Side-chain requirements of a minibinder against a bacterial (2Fe-2S)-binding protein

A protein surface built mainly of loops, with aromatic side chains and prolines lying among arginines and lysines, poses a double chemical problem. A partner must cover the nonpolar patches while compensating any charged or polar group that it takes out of water. The site considered here, on a bacterial (2Fe-2S)-binding protein, was of this kind.

The target sequence was: MAESHRVDLVAAFPPGERRIVVPFRGRAGIGVFNIAGAYHALRNICPHKSGPLCTGRVTGRAIATAPPSGRPLDDAGYQIERDGEIIRCPWHLWEFEIATGRCLVDPTVRVKTYPTAIEDGWVVVYADEADLPPQP

The starting design, an 86-residue minibinder, was: PVSSESFFDDEEIFQFKENMLDLAEENPKEAREFVKSQRRWLTNFIENEDDDDDDDVEGFFSKEEAEIMLEALEMLSEYIDERLRQ

All structures and outcomes were computed rather than measured, and represent a model's predictions of binding. A script chose the mutations, always in the binder, and each trial was made from and compared with the best design so far, termed the incumbent.

In the starting design, the binder's F8, F16, M20, W41, L42, F61 and M69 gathered around the target's W91. Near its N terminus, the binder's F7, F8 and E12 lay against the target's K49, while an acidic loop followed its second helix.

The first trial introduced N44D in the second helix, where the asparagine only grazed the target's R27. The variant scored level with the incumbent and was not kept. The aspartate remained just as marginal, and the backbone hydrogen bond from the binder's F45 to R27 disappeared. A negative charge near an arginine apparently offered little without a steady contact.

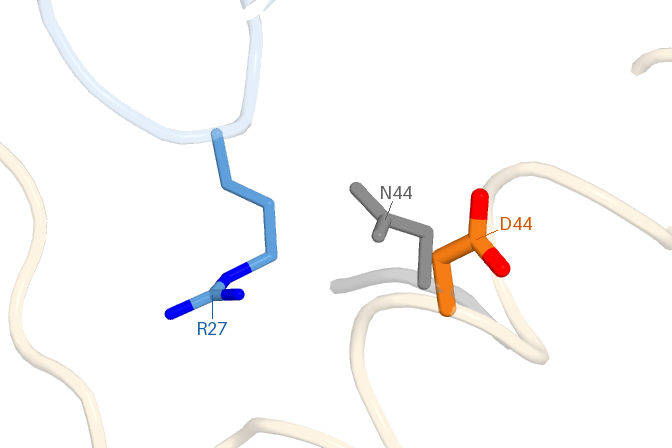
N44D beside the target's R27, with the old side chain in gray, the new one in orange and target residues in blue. Throughout, dashed lines are the polar contacts of just the one model drawn; the discussion ignores those that don't recur across predictions.

Trial 2 made E12H in the first helix. The glutamate had packed against the target's K49 and H92, forming a salt bridge with the former and a backbone hydrogen bond with the latter. The predicted effect was negative. Histidine retained the packing and hydrogen bond but not the salt bridge, and the binder's F7 and F8 lost hold of K49. Although the binder's W41 gained contacts, the charge pair may have been needed to organize this edge of the interface.

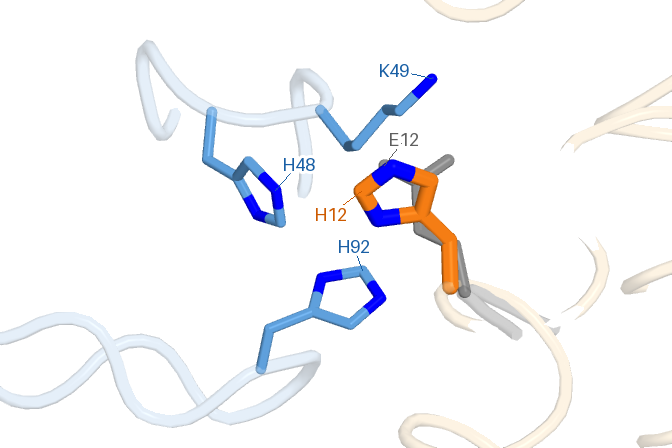
E12H with the target's H48, K49 and H92.

Trial 3 combined M20N, W41F and F45V. The methionine had touched the target's P90 and W91, the tryptophan A28, P52 and W91, and the phenylalanine R27. Together the mutations were predicted to be tolerated, and the incumbent stood. The new N20 hydrogen-bonded to the backbone of the target's P90, F41 kept the tryptophan's partners, and V45 kept only a backbone hydrogen bond to R27. The tie could have concealed opposing effects.

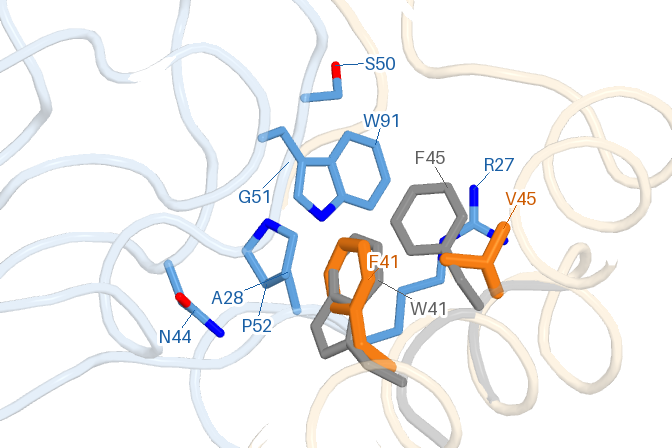
W41F and F45V near the target's R27, A28, P52 and W91.

Trial 4 replaced the glutamate paired with the target's K49 by its amide, E12Q. This variant ranked far worse, and the model could not place it on the target with confidence. Glutamine has nearly the shape of glutamate but no charge, so both substitutions here pointed to the salt bridge. Why glutamine fared worse than histidine remained unexplained.

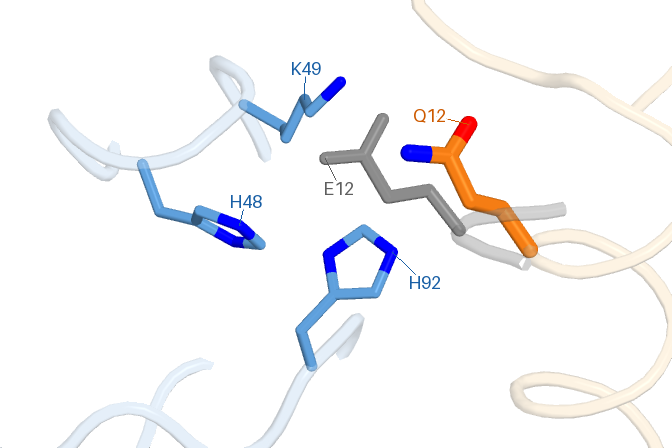
E12Q with the target's H48, K49 and H92.

Trial 5 tested W41F alone, at the second-helix position facing the target's A28, P52 and W91. It scored above the starting design and became the incumbent. Phenylalanine preserved those contacts and added the target's G51. Since glycine leaves its backbone exposed, the smaller flat ring may have settled more closely against this loop than the indole had.

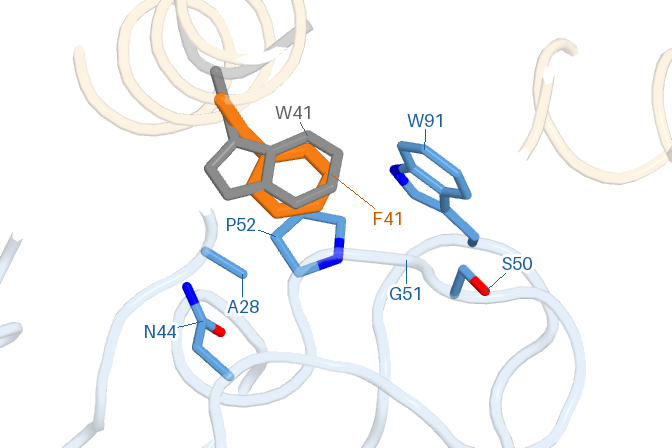
W41F among the target's A28, S50, G51, P52 and W91.

Trial 6 introduced E49P, D52F and G59E in the binder's acidic loop. E49 and D52 had merely brushed the target's R27, while G59 made a backbone hydrogen bond to S50. The variant was expected to be a stronger binder, and all three mutations were carried forward. The new F52 packed against the target's R27 and A28 and paired backbone to backbone with both, whereas P49 made no lasting contact and E59 hardly reached S50. The binder's D51 also paired with the R27 backbone, D54 hydrogen-bonded to Y114, and F41 reached S50, while F45 let go of R27. The loop seemed to have found a better seat, though no single mutation could be credited.

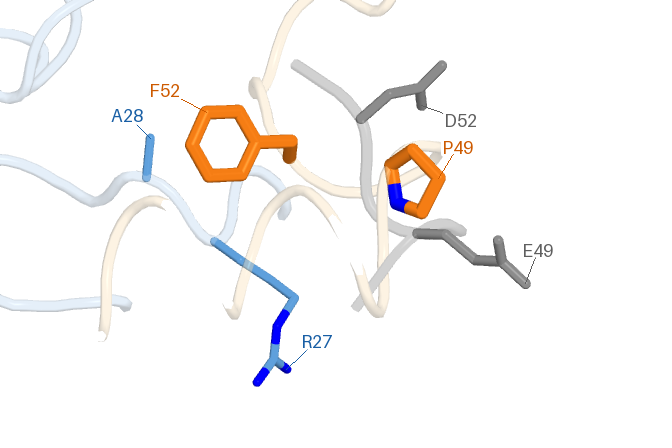
D52F and E49P near the target's R27 and A28.

In trial 7, F41I altered the ring that now lay against the target's A28, S50, G51, P52 and W91. It was predicted to be severely damaging, and no reliable bound arrangement emerged. Isoleucine is hydrophobic but shorter and branched at the β-carbon, and probably could not span the surface that either aromatic residue had covered.

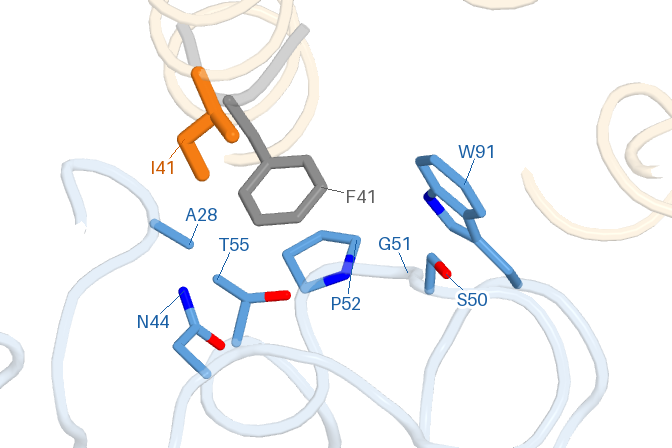
F41I, with the variant laid onto the earlier design's pose, near the target's A28, G51, P52 and W91.

Trial 8 made A72F in the third helix, at a position with no persistent target contact. The variant ranked better and became the incumbent. The phenylalanine did not engage the target either, but the binder's E26 gained a salt bridge to R57 and its E58 packed against I45 and P47. The larger side chain may have adjusted the binder's own packing, an indirect effect that the contacts could not establish.

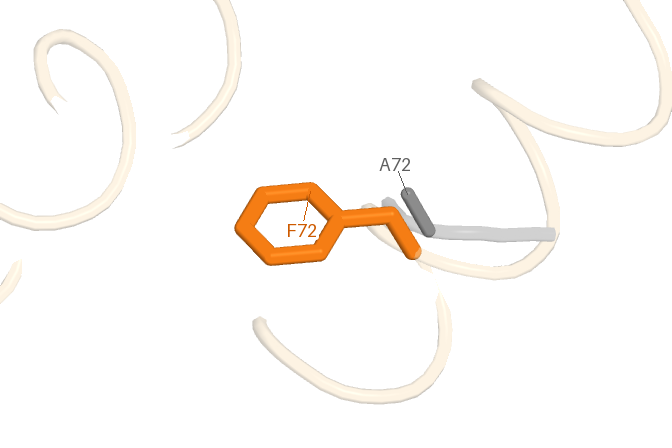
A72F, with no target residue close enough to be drawn.

Trial 9 made S6A in the N-terminal loop, where the serine had no regular partner on the target. The predicted effect was neutral, and serine was retained. Alanine likewise stayed clear, and although the binder's D55 gained packing against the target's R43, the hydroxyl appeared dispensable.

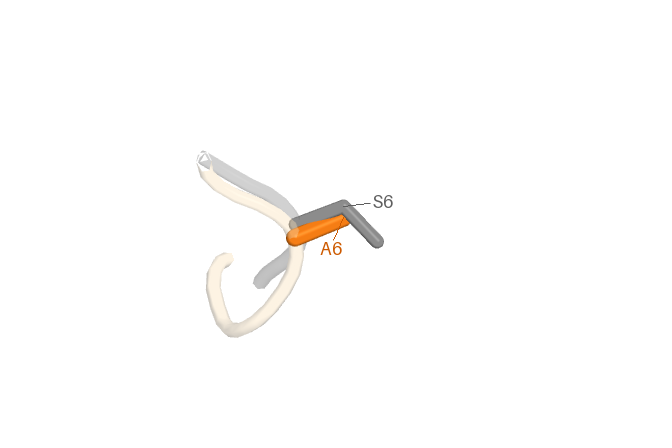
S6A, with no target residue near enough to be shown.

Trial 10 combined F16M, F41V and N48D. F16 had rested on the target's W91, F41 on the patch around P52, and N48 on R27. The variant scored far below the incumbent. M16 touched the target's W91 and H92, but V41 retained only P52, D48 scarcely met R27, and the binder's E12 lost its contacts with H92. The valine was a plausible cause, given the result with isoleucine, but it was not isolated.

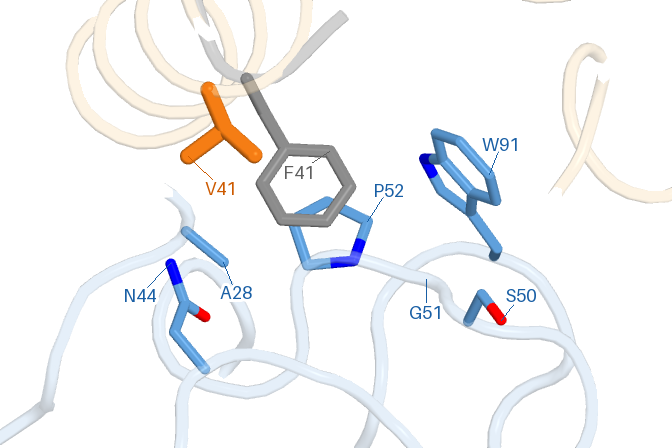
F41V among the target's A28, S50, G51, P52 and W91.

Trial 11 reversed a charge in the second helix with E33R, at a glutamate that did not steadily touch the target. The mutation was predicted to be tolerated and was not adopted. Arginine found no partner either, and neighboring packing was gained in some places and lost in others. Charge at this position seemed to matter little.

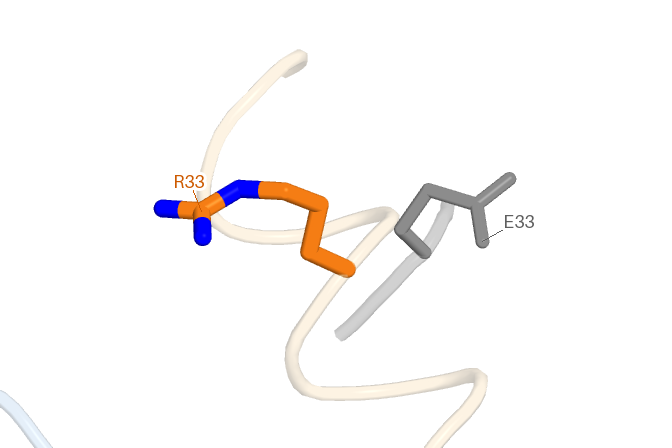
E33R, with no target residue within drawing range.

Trial 12 brought together E26D, Q38D and F60L. E26 had formed the salt bridge to the target's R57, Q38 had hydrogen-bonded to T55 and W91, and F60 had packed against I45 and S50. The predicted effect was strongly negative. D26 and L60 came only to the fringe of their former partners, and D38 kept the bond to W91 alone. The binder's F34 also left T55 and P90, while its E30 took over R57. Each replacement was smaller, suggesting a loss of reach, though the cost could not be apportioned.

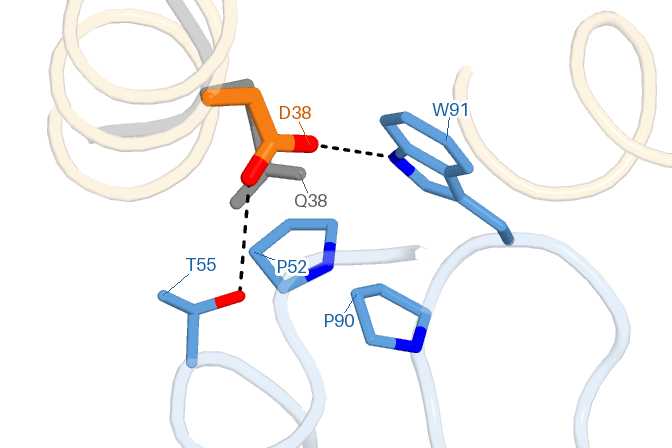
Q38D with the target's P52, T55, P90 and W91.

Trial 13 examined F45V alone, at a second-helix residue that no longer held any steady target contact. It ranked worse than the incumbent. Valine made no contact either, but the binder's F52 lost its backbone pairing with the target's R27 and A28. The ring at position 45 may have supported the neighboring loop, and a similar cost might have offset W41F in trial 3.

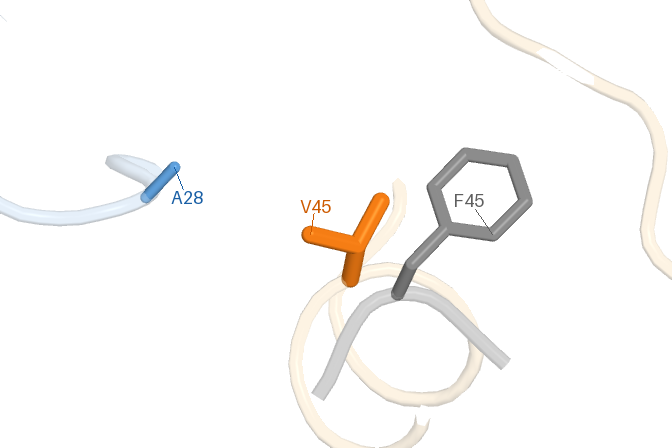
F45V near the target's A28.

Trial 14 made F41L, again at the ring covering the target's A28, S50, G51, P52 and W91. The variant was expected to be a much weaker binder. Leucine touched only P52, and the backbone pairing of the binder's F52 was lost. Because leucine is not β-branched, branching alone could not account for the series; the breadth of an aromatic face was the likelier requirement.

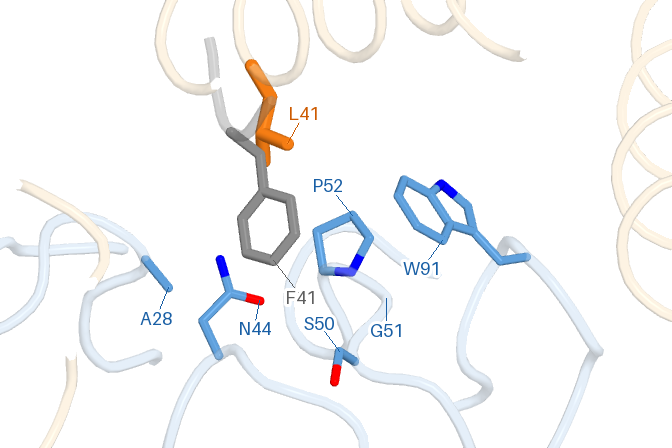
L41 replacing F41 among the target's A28, G51, P52 and W91.

Trial 15 isolated F16M, at the first-helix residue resting on the target's W91. It ranked about equal to the incumbent, which was retained. Methionine packed against both W91 and H92, with mixed small shifts elsewhere. A flexible nonpolar chain apparently sufficed here, making this mutation an unlikely sole cause of the decline in trial 10.

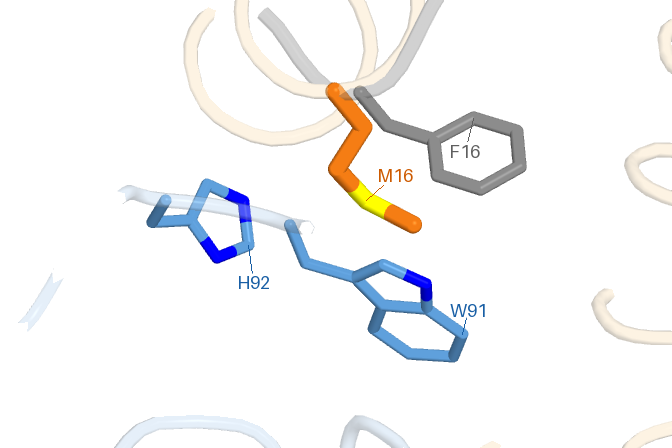
F16M with the target's W91 and H92.

Trial 16 combined F16Y, F34Y and N48A, whose original residues touched the target's W91, its T55 and P90, and its R27, respectively. The set was predicted to be highly damaging. Y16 packed against the target's P90 and W91, Y34 moved to G56 and R57, and A48 all but lost R27. The binder's F7 and F8 also gave up contacts around K49. The added hydroxyls may have fitted poorly in nonpolar surroundings, but their effects were not separated from that of the alanine.

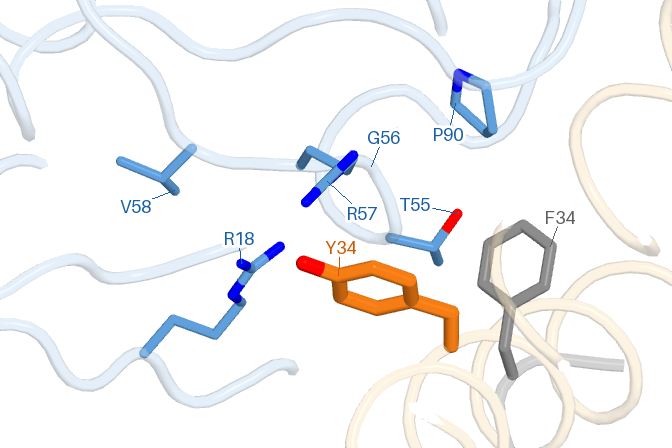
F34Y near the target's T55, G56, R57 and P90.

Trial 17 made M20L in the first helix, where methionine touched the target's P90. The variant scored on a par with the incumbent and was not kept. Leucine reached both P90 and W91, while the binder's F8 lost its packing on K49. Either nonpolar side chain seemed adequate.

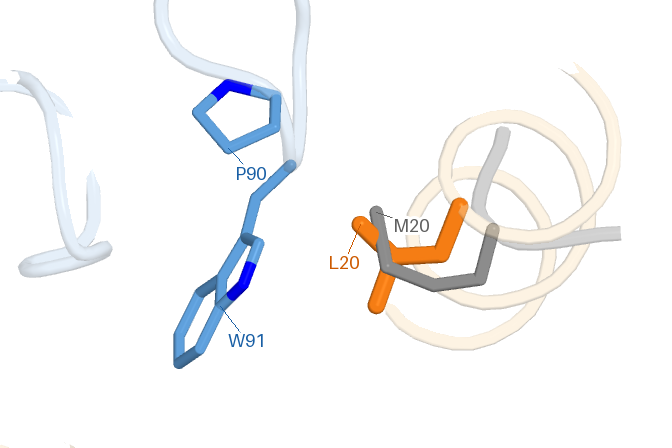
M20L with the target's P90 and W91.

The best design overall was that of trial 8, carrying W41F, E49P, D52F, G59E and A72F. It ranked far better than the starting design, and its interface was predicted with confidence.

Its sequence was: PVSSESFFDDEEIFQFKENMLDLAEENPKEAREFVKSQRRFLTNFIENPDDFDDDDVEEFFSKEEAEIMLEFLEMLSEYIDERLRQ

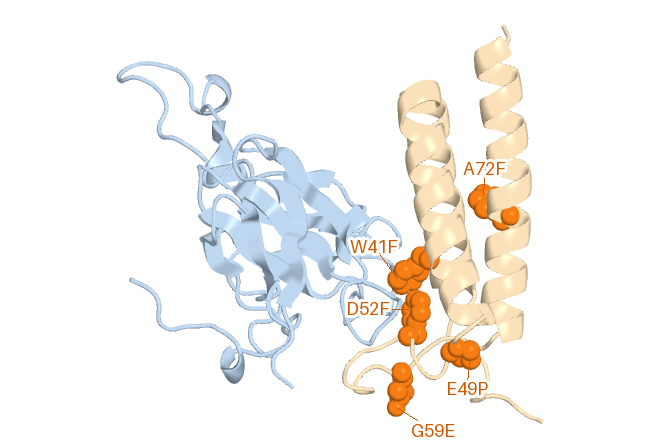
The final complex, with the target in pale blue, the binder in pale orange and side chains that differ from the start as orange spheres.

Taken together, the predictions favored a nonpolar enclosure for the target's W91, supplied by the binder's F8, F16, F41, L42, F61 and M69 and supplemented by hydrogen bonds from N19 and Q38. Binder position 41, which also covered the target's A28 and S50 to P52, called for an aromatic ring, with phenylalanine preferred to tryptophan. Position 12 called for a negative charge opposite the target's K49. Positions 16 and 20 were more permissive, accepting methionine and leucine, respectively.

The favored design also laid its acidic loop along the target's basic residues. The binder's F52 lay on R27 and A28, while D51 and D53 to D56 formed salt bridges among R25, R27, R43 and K112, although these aspartates were never mutated. Phenylalanines at binder positions 45 and 72 were preferred despite lacking steady target contacts. The predictions argued against aliphatic residues at position 41, removal of the charge at 12 and valine at 45. On evidence from combined mutations only, they also disfavored shortening E26, Q38 and F60 together, and placing tyrosines at 16 and 34 alongside alanine at 48.